Mutating a minibinder against a GrpB family protein

The starting design is a 65-residue minibinder, three helices and a tail, set against a GrpB family protein from Actinomycetes. Every structure and change in binding here is predicted, not measured.

Target: MPFPDELGQVVVVEYRPEWPTEFEQLAGRLRQSLAGLAVAVDHVGSTSVPGLPAKDCVDVQVRMDSIDEVRDIPLLAAIGFRCRPEPWNRMEVSAGHHCRKLVFAPPIGARRCNVHLRESTGPNARFALLFRDYLRADETARRSWGAFKQRLALSVPDLSDYGQIKAPATEVLMEGAERWAAATGWQPRDV

Starting binder: GKEEIKKLFKKADRTGDEDEYEEFIELVKEYLKENYGAVFESEEDFYRQFMELADEINLPVDFPN

Backbone model:
């Protein structure tokens, strides 16, 4: 559920070359705040894929050895990041497993982003890296996914309805990604 | 019921209102207790049972991811 400053319509825009630089700035702040707790900081989601239309919101994944709400929430709050309190922002299902996570919104007025803290060995962290790497590698999948999202955003005015339609479509896409991973020997990159 | 849960979710999601979110969460807790005999020994117990219900009723909780 968005904070009041995050409210708005779903808008899918053409890829913006600034997104990687904006990620690197966010990543630098996150590494400084989390220090050795962060195994890696990844650019994920659609903004991490050159040429892919996306919502203008940078997705960041921080891979952690472990997640600890009491420890982690204050560390990011000290640099203005706001932890999302909803159950779907504290747990997700990936590969049939319930996976803990934390999700943070940026400070008010800062670059729109989502910061996901996930366990480094979790299937949810792997899923995010596979999504990115598959769409980076497969031009047809990338173009079709982009066209689908652009059409969906124009056709569905409600953010909840947009997400409800996109979620099962993402599952279909990722069956192709898993076949690609098996065929190419893809593995998530270590730190 | 299920439809009331979906309606309150959409309302809270559209406004970002903390009071409406809390009303939604209370409705879900009541539904889980009444229909599944749910007990919440920890926040993690609640999160897991919430996510199972959300999947069952197709509640659109997949973003932000």
């Amino acid at each position: 559920m968005p904070f009041p400053d995050e409210l708005g319509q779903v808008v899918v825009v053409e890829y913006r070359p600034e997104w990687p630089t904006e990620f690197e700035q966010l990543a630098g702040r996150l590494r400084q705040s989390l220090a050795g707790l962060a195994v890696a900081v990844d650019h994920v989601g659609s903004t991490s894929v050159p040429g892919l239309p996306a919502k203008d919101c940078v997705d960041v994944q921080v891979r952690m050895d472990s997640i600890d709400e009491v420890r982690d929430i204050p560390l990011l709050a000290a640099i203005g990041f706001r932890c999302r309190p909803e159950p779907w922002n504290r747990m997700e299902v990936s590969a049939g497993h319930h996976c803990r996570k934390l999700v943070f919104a940026p400070p008010i007025g800062a670059r729109r982003c989502n910061v996901h803290l996930r366990e480094s060995t979790g299937p949810n962290a792997r899923f995010a890296l596979l999504f990115r790497d598959y769409l980076r590698a497969d031009e047809t999948a990338r173009r079709s996914w982009g066209a689908f999202k652009q059409r969906l955003a124009l056709s569905v005015p409600d953010l909840s309805d947009y997400g409800q339609i996109k979620a099962p479509a993402t599952e279909v896409l990722m069956e192709g990604a898993e076949r690609w991973a098996a065929a190419t020997g893809w593995q998530p990159r270590d730190v | 019921g299920k439809e009331e849960i979906k309606k309150l979710f959409k309302k809270a999601d559209r406004t970002g209102d903390e009071d409406e979110y809390e009303e939604f969460i209370e409705l879900v807790k009541e539904y889980l207790k009444e229909n599944y005999g749910a007990v919440f020994e920890s926040e993690e117990d609640f999160y897991r049972q919430f996510m199972e219900l959300a999947d069952e009723i197709n509640l659109p909780v997949d973003f932000p991811n």

The binder's F9, F24, I25, F46, F50, M51 and V61 gather around target P87 and W88, while its Y47 lies against target P87, R90 and M91. To one side, binder K10 forms a salt bridge with target D161, and the tail passes target L159, S160 and Q164. Each step mutates the best design so far.

Problem: Is predicted binding stronger or weaker with D13G+D62N+P64R?

Solution: Stronger, and all three mutations are kept. In the first helix, G13 only grazes target M1, where aspartate rested. In the tail, N62 loses faint contacts and R64 brushes target K55. These small changes do not explain the gain.

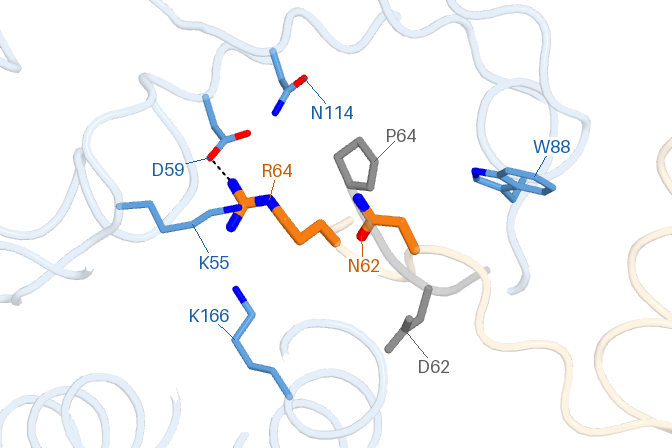
P64R and D62N near target K55, D59 and W88, with the old binder overlaid on the new pose, old side chains gray, new ones orange and target residues blue. Throughout, dashed lines are the polar contacts of just the one model drawn; the discussion ignores those that don't recur across predictions.

Problem: Would F9Y+F24S+F50Y hurt how this binder sticks?

Solution: Yes, it is predicted to hurt badly. All three phenylalanines, one from each helix, touched target W88, and the variant has no reliable placement. Adding hydroxyls and removing a ring may spoil this oily cluster or the binder's fold.

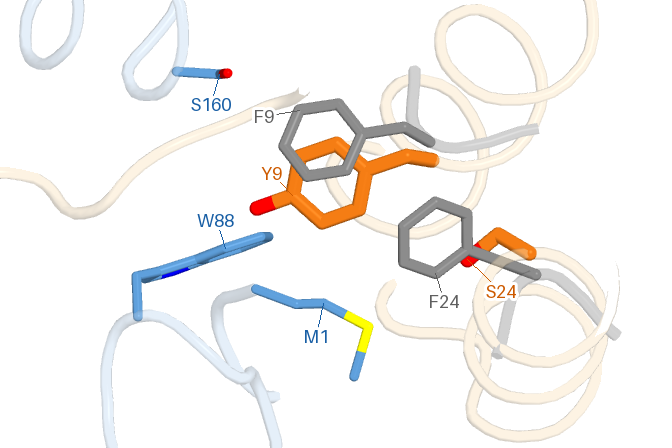
F9Y and F24S with target M1, W88 and S160.

Problem: How does binding shift, if at all, with F50Q+F63D+N65I?

Solution: The prediction shifts sharply downward, with no trustworthy pose. Binder F50 covered target P87 and W88, whereas the two tail residues had little contact. Losing that ring to a polar glutamine is a plausible cause, though it is not tested alone.

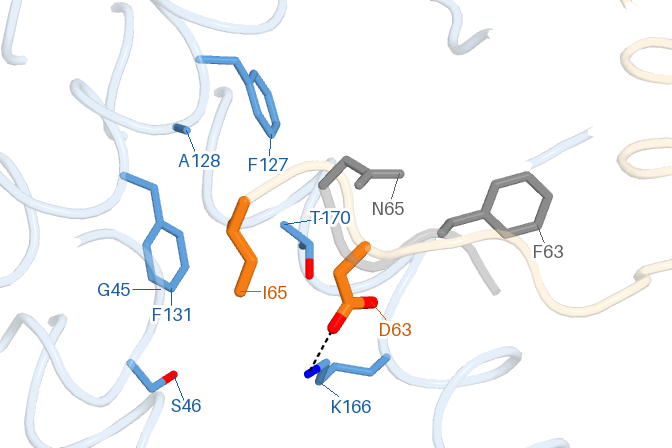
N65I and F63D near target F127, F131 and K166.

Problem: Is E52D+P60Y+N65I a gain-of-affinity change?

Solution: Yes, predicted affinity improves, and this becomes the best design so far. In the third helix, D52 turns a faint contact with target H98 into a hydrogen bond. Where proline leaned on target Q164, Y60 makes a backbone hydrogen bond and extends over target A167 and P168. Binder residue 65 leaves the edge of target W88 for target F127, F131 and T170, a largely nonpolar site suited to isoleucine, and gains a backbone bond to target H116.

The pose also shifts, bringing binder R14 to target D158 and binder R64 to target V93 and S94. No single mutation can claim the gain.

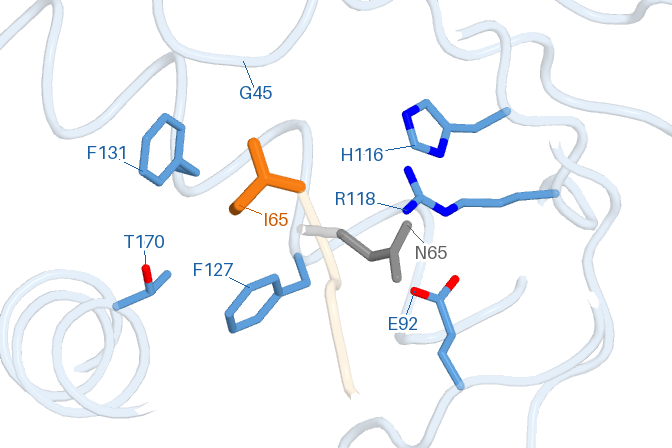
N65I among target H116, F127, F131 and T170.

Problem: Pick the word for modelled binding with I65L: stronger or weaker?

Solution: Weaker. At the tail's tip, leucine keeps target F131 but loses F127, T170 and the backbone bond to H116. The two side chains are similarly greasy, so shape probably matters here.

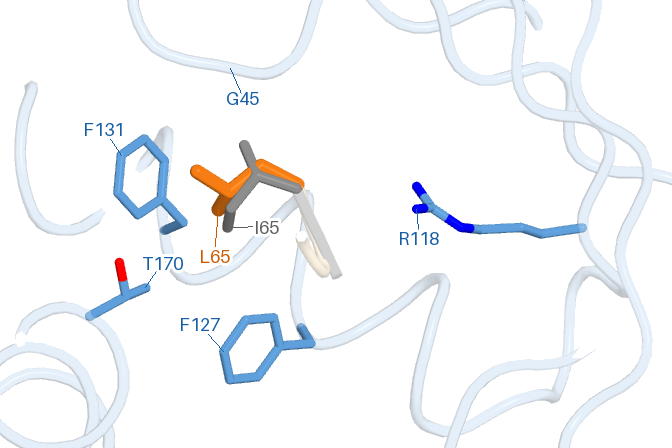
I65L beside target F127, F131 and T170.

Problem: Would D55E+Y60D+R64F loosen the binder's hold?

Solution: Yes, a large loss is predicted. Binder residue 55 makes no lasting contact either way. D60 keeps the backbone bond to target Q164 but loses target P168. F64 touches target P2, abandoning arginine's hydrogen bonds to target V93, S94 and R118 and its salt bridge with target E171. The tail mutations are the likelier culprits.

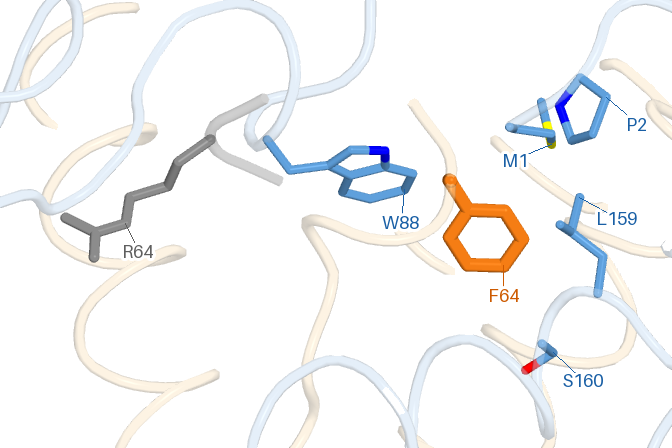
R64F near target M1, P2 and W88, with the old binder overlaid on the new pose.

Problem: Which way, if any, does K10L move binding?

Solution: Downward, in the prediction. This first-helix leucine rests against target S160 and Q164 but cannot pair with the negative charge of target D161. New contacts elsewhere apparently do not repay the lost salt bridge.

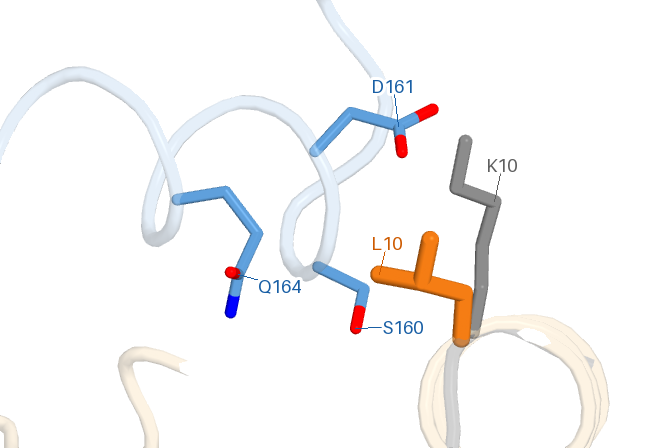
K10L beside target S160, D161 and Q164.

Problem: Does F9Y+Y47D+A54F raise affinity?

Solution: No, it lowers computed affinity. Y9 keeps target W88 but loses target M1, and F54 stays off the interface. D47 trades a hydrogen bond with target R90 for a salt bridge, and binder E43 pairs with that arginine too. Charge pairing may be a poor substitute for a broad ring, but the mutations' effects cannot be separated.

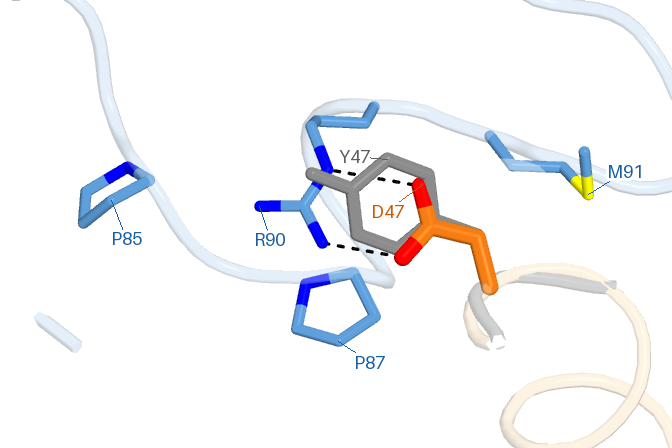
Y47D with target P87, R90 and M91.

Problem: Stronger or weaker: what is expected of binding with Y47I+D52N+Y60S?

Solution: Much weaker. I47 keeps its neighbours but loses the hydrogen bond to target R90, and N52 loses the one to target H98. Little S60 holds target Q164 without reaching A167 or P168. These losses may add up.

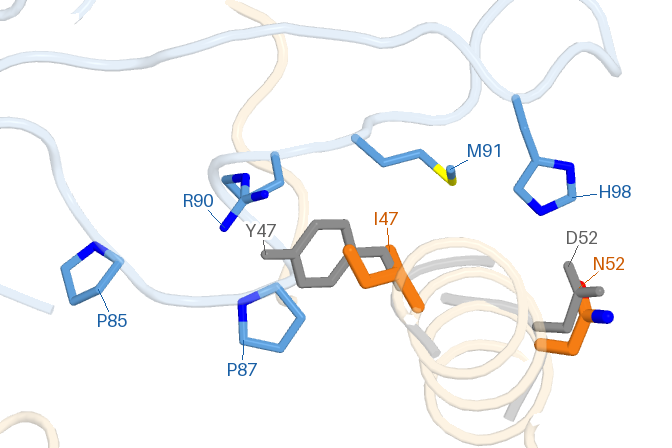
Y47I and D52N near target R90, M91 and H98.

Problem: Would K10N hurt binding?

Solution: Yes, it is predicted to hurt. Asparagine hydrogen-bonds to target S160, but the salt bridge to target D161 goes, as do binder R64's bonds to target V93 and S94. With both oily and polar neutral replacements falling short, positive charge looks useful here.

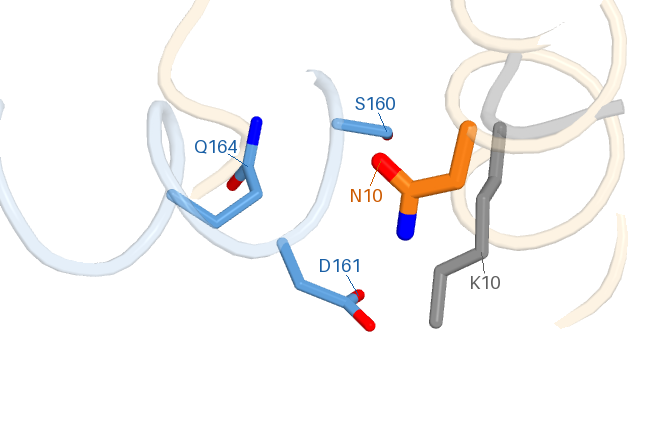
K10N beside target S160 and D161.

Problem: How, if at all, does binding respond to K10R+Y60N+I65Q?

Solution: It is modelled to fall. R10 preserves the salt bridge to target D161. N60 adds hydrogen bonds to target Q164 but loses target P168, while Q65 keeps target F131 and loses F127 and T170. Polar amides probably suit these nonpolar surfaces less well.

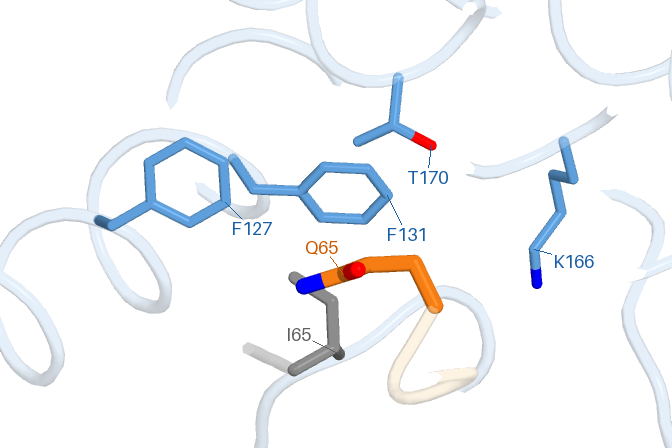
I65Q near target F127, F131 and K166, with the old binder overlaid on the new pose.

Problem: Is E44D+Y47R+F50W a gain for affinity?

Solution: No, predicted affinity drops. Along the third helix, D44 gains a salt bridge with target R100, and R47 gains one with target E69 but sits near the positive target R90. W50 still covers target P87 and W88, yet binder M51 and V61 lose touch with that tryptophan. Repulsion and crowding could both contribute.

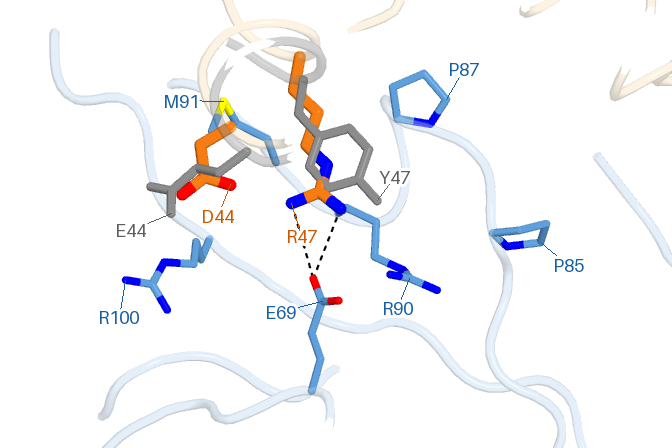
Y47R and E44D with target E69, R90 and R100.

Problem: Does R14K+N62K+I65Q make predicted binding stronger or weaker?

Solution: Weaker. K14 retains the salt bridge with target D158, which points suspicion at the tail. There K62 loses asparagine's hydrogen bond to the backbone of target V93, and Q65 again gives up target H116, F127 and T170.

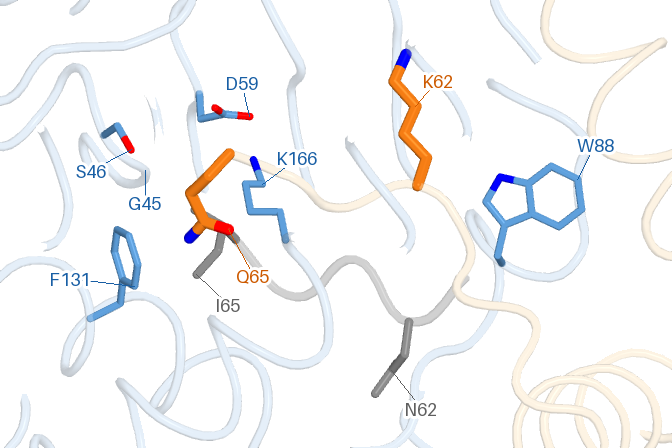
I65Q and N62K near target G45, W88 and F131, with the old binder overlaid on the new pose.

Problem: Would R64S harm the binder's grip?

Solution: Yes, it is expected to. Arginine reached target V93, S94, R118, F127 and E171, whereas serine only skims target D59, H116 and R118. Length, charge or both seem to matter at this tail position.

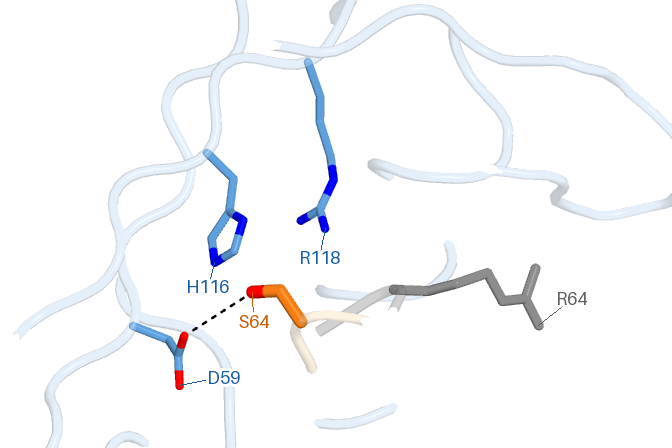
R64S near target D59, H116 and R118, with the old binder overlaid on the new pose.

Problem: What shift in binding, if any, comes with K10N+R14H+V61M?

Solution: A downward one is predicted. N10 loses the salt bridge to target D161, and H14 replaces the one to target D158 with a hydrogen bond. M61 touches target W88 as valine did. Removing positive charge opposite this acidic patch is the likeliest explanation.

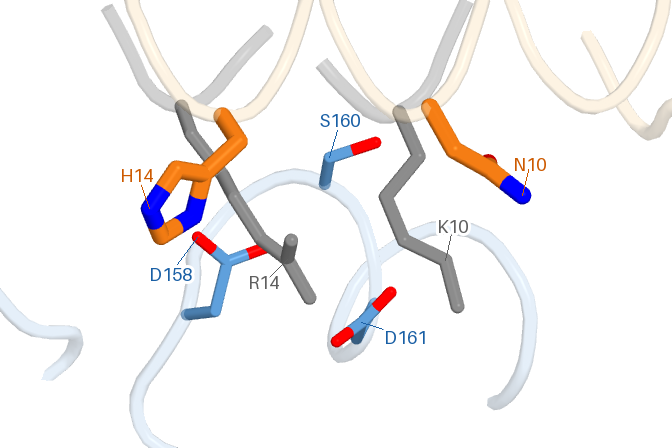
R14H and K10N with target D158, S160 and D161.

Problem: Is G13M a gain-of-affinity mutation?

Solution: Yes, computed affinity improves, and M13 joins the best design so far. Glycine hardly reached target M1 and P2, but methionine lies against both and against target L159. Binder F63 also settles onto target L159 and S160. The added nonpolar contact appears to outweigh losses that include binder R14's salt bridge to target D158.

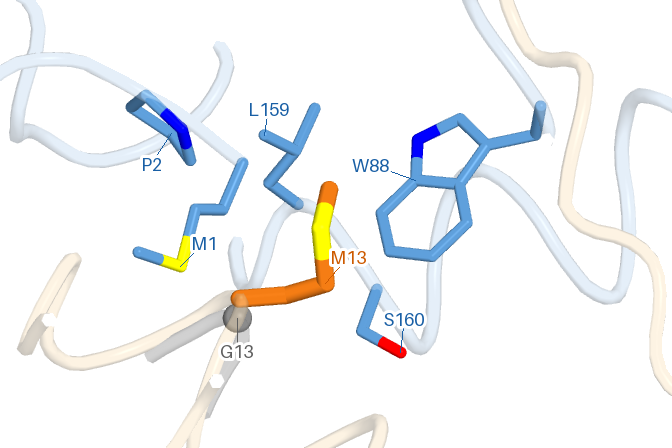
G13M among target M1, P2 and L159.

Problem: Would G16A hurt how the binder sticks?

Solution: No, the prediction shows no real effect, so glycine stays. In the loop after the first helix, alanine makes firmer contact with target P2 and L7 and adds P4. Binder F63 loses its backbone bond to target K166, however, so gains and losses may cancel.

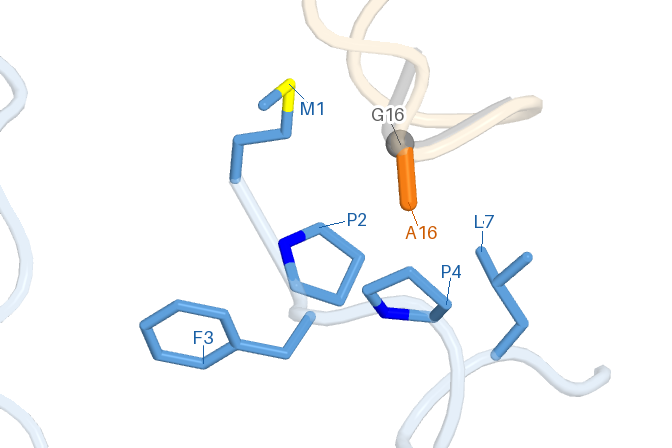
G16A beside target P2, P4 and L7.

Problem: Which word fits binding with I65M: stronger or weaker?

Solution: Neither; it is predicted to be about equal, and isoleucine stays. By now binder I65 touches target G45, A128 and F131, while methionine meets target F127 and F131. Its flexible, nonpolar chain may adapt where leucine did not, although leucine was tried in an earlier design.

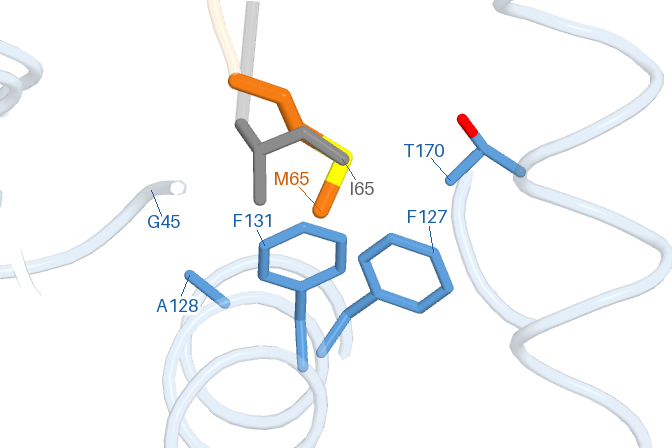
I65M among target G45, F127, A128 and F131.

The best design overall carries D13M+E52D+P60Y+D62N+P64R+N65I and is predicted to bind far better than the start, with a confidently modelled interface.

Final binder: GKEEIKKLFKKAMRTGDEDEYEEFIELVKEYLKENYGAVFESEEDFYRQFMDLADEINLYVNFRI

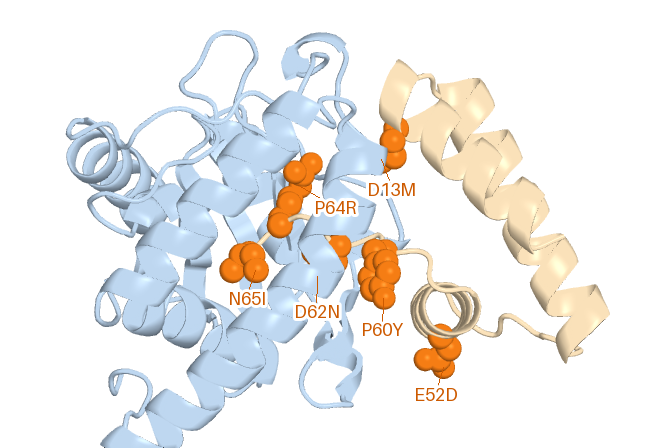
The final complex, with the target pale blue, the binder pale orange and side chains that differ from the start as orange spheres.

The predictions favor a nonpolar cluster around target P87 and W88, built on binder F9, F24 and F50, with binder Y47 extending it to target R90 and M91. Single mutations support a positive residue at binder position 10 facing target D161, methionine at 13 against target M1, P2 and L159, and isoleucine or methionine at 65 beside target F131. They also favor arginine over serine at 64, though its partners vary, ending as target N114 and H116.

Grouped mutations give softer support to binder Y60 over target A167 and P168, and to binder D52 bonding with target H98. The predictions argue against polar replacements in the aromatic cluster, a neutral residue at binder position 10, small polar residues at 60, and leucine or glutamine at 65. Variants that add salt bridges while giving up binder Y47 also fare worse.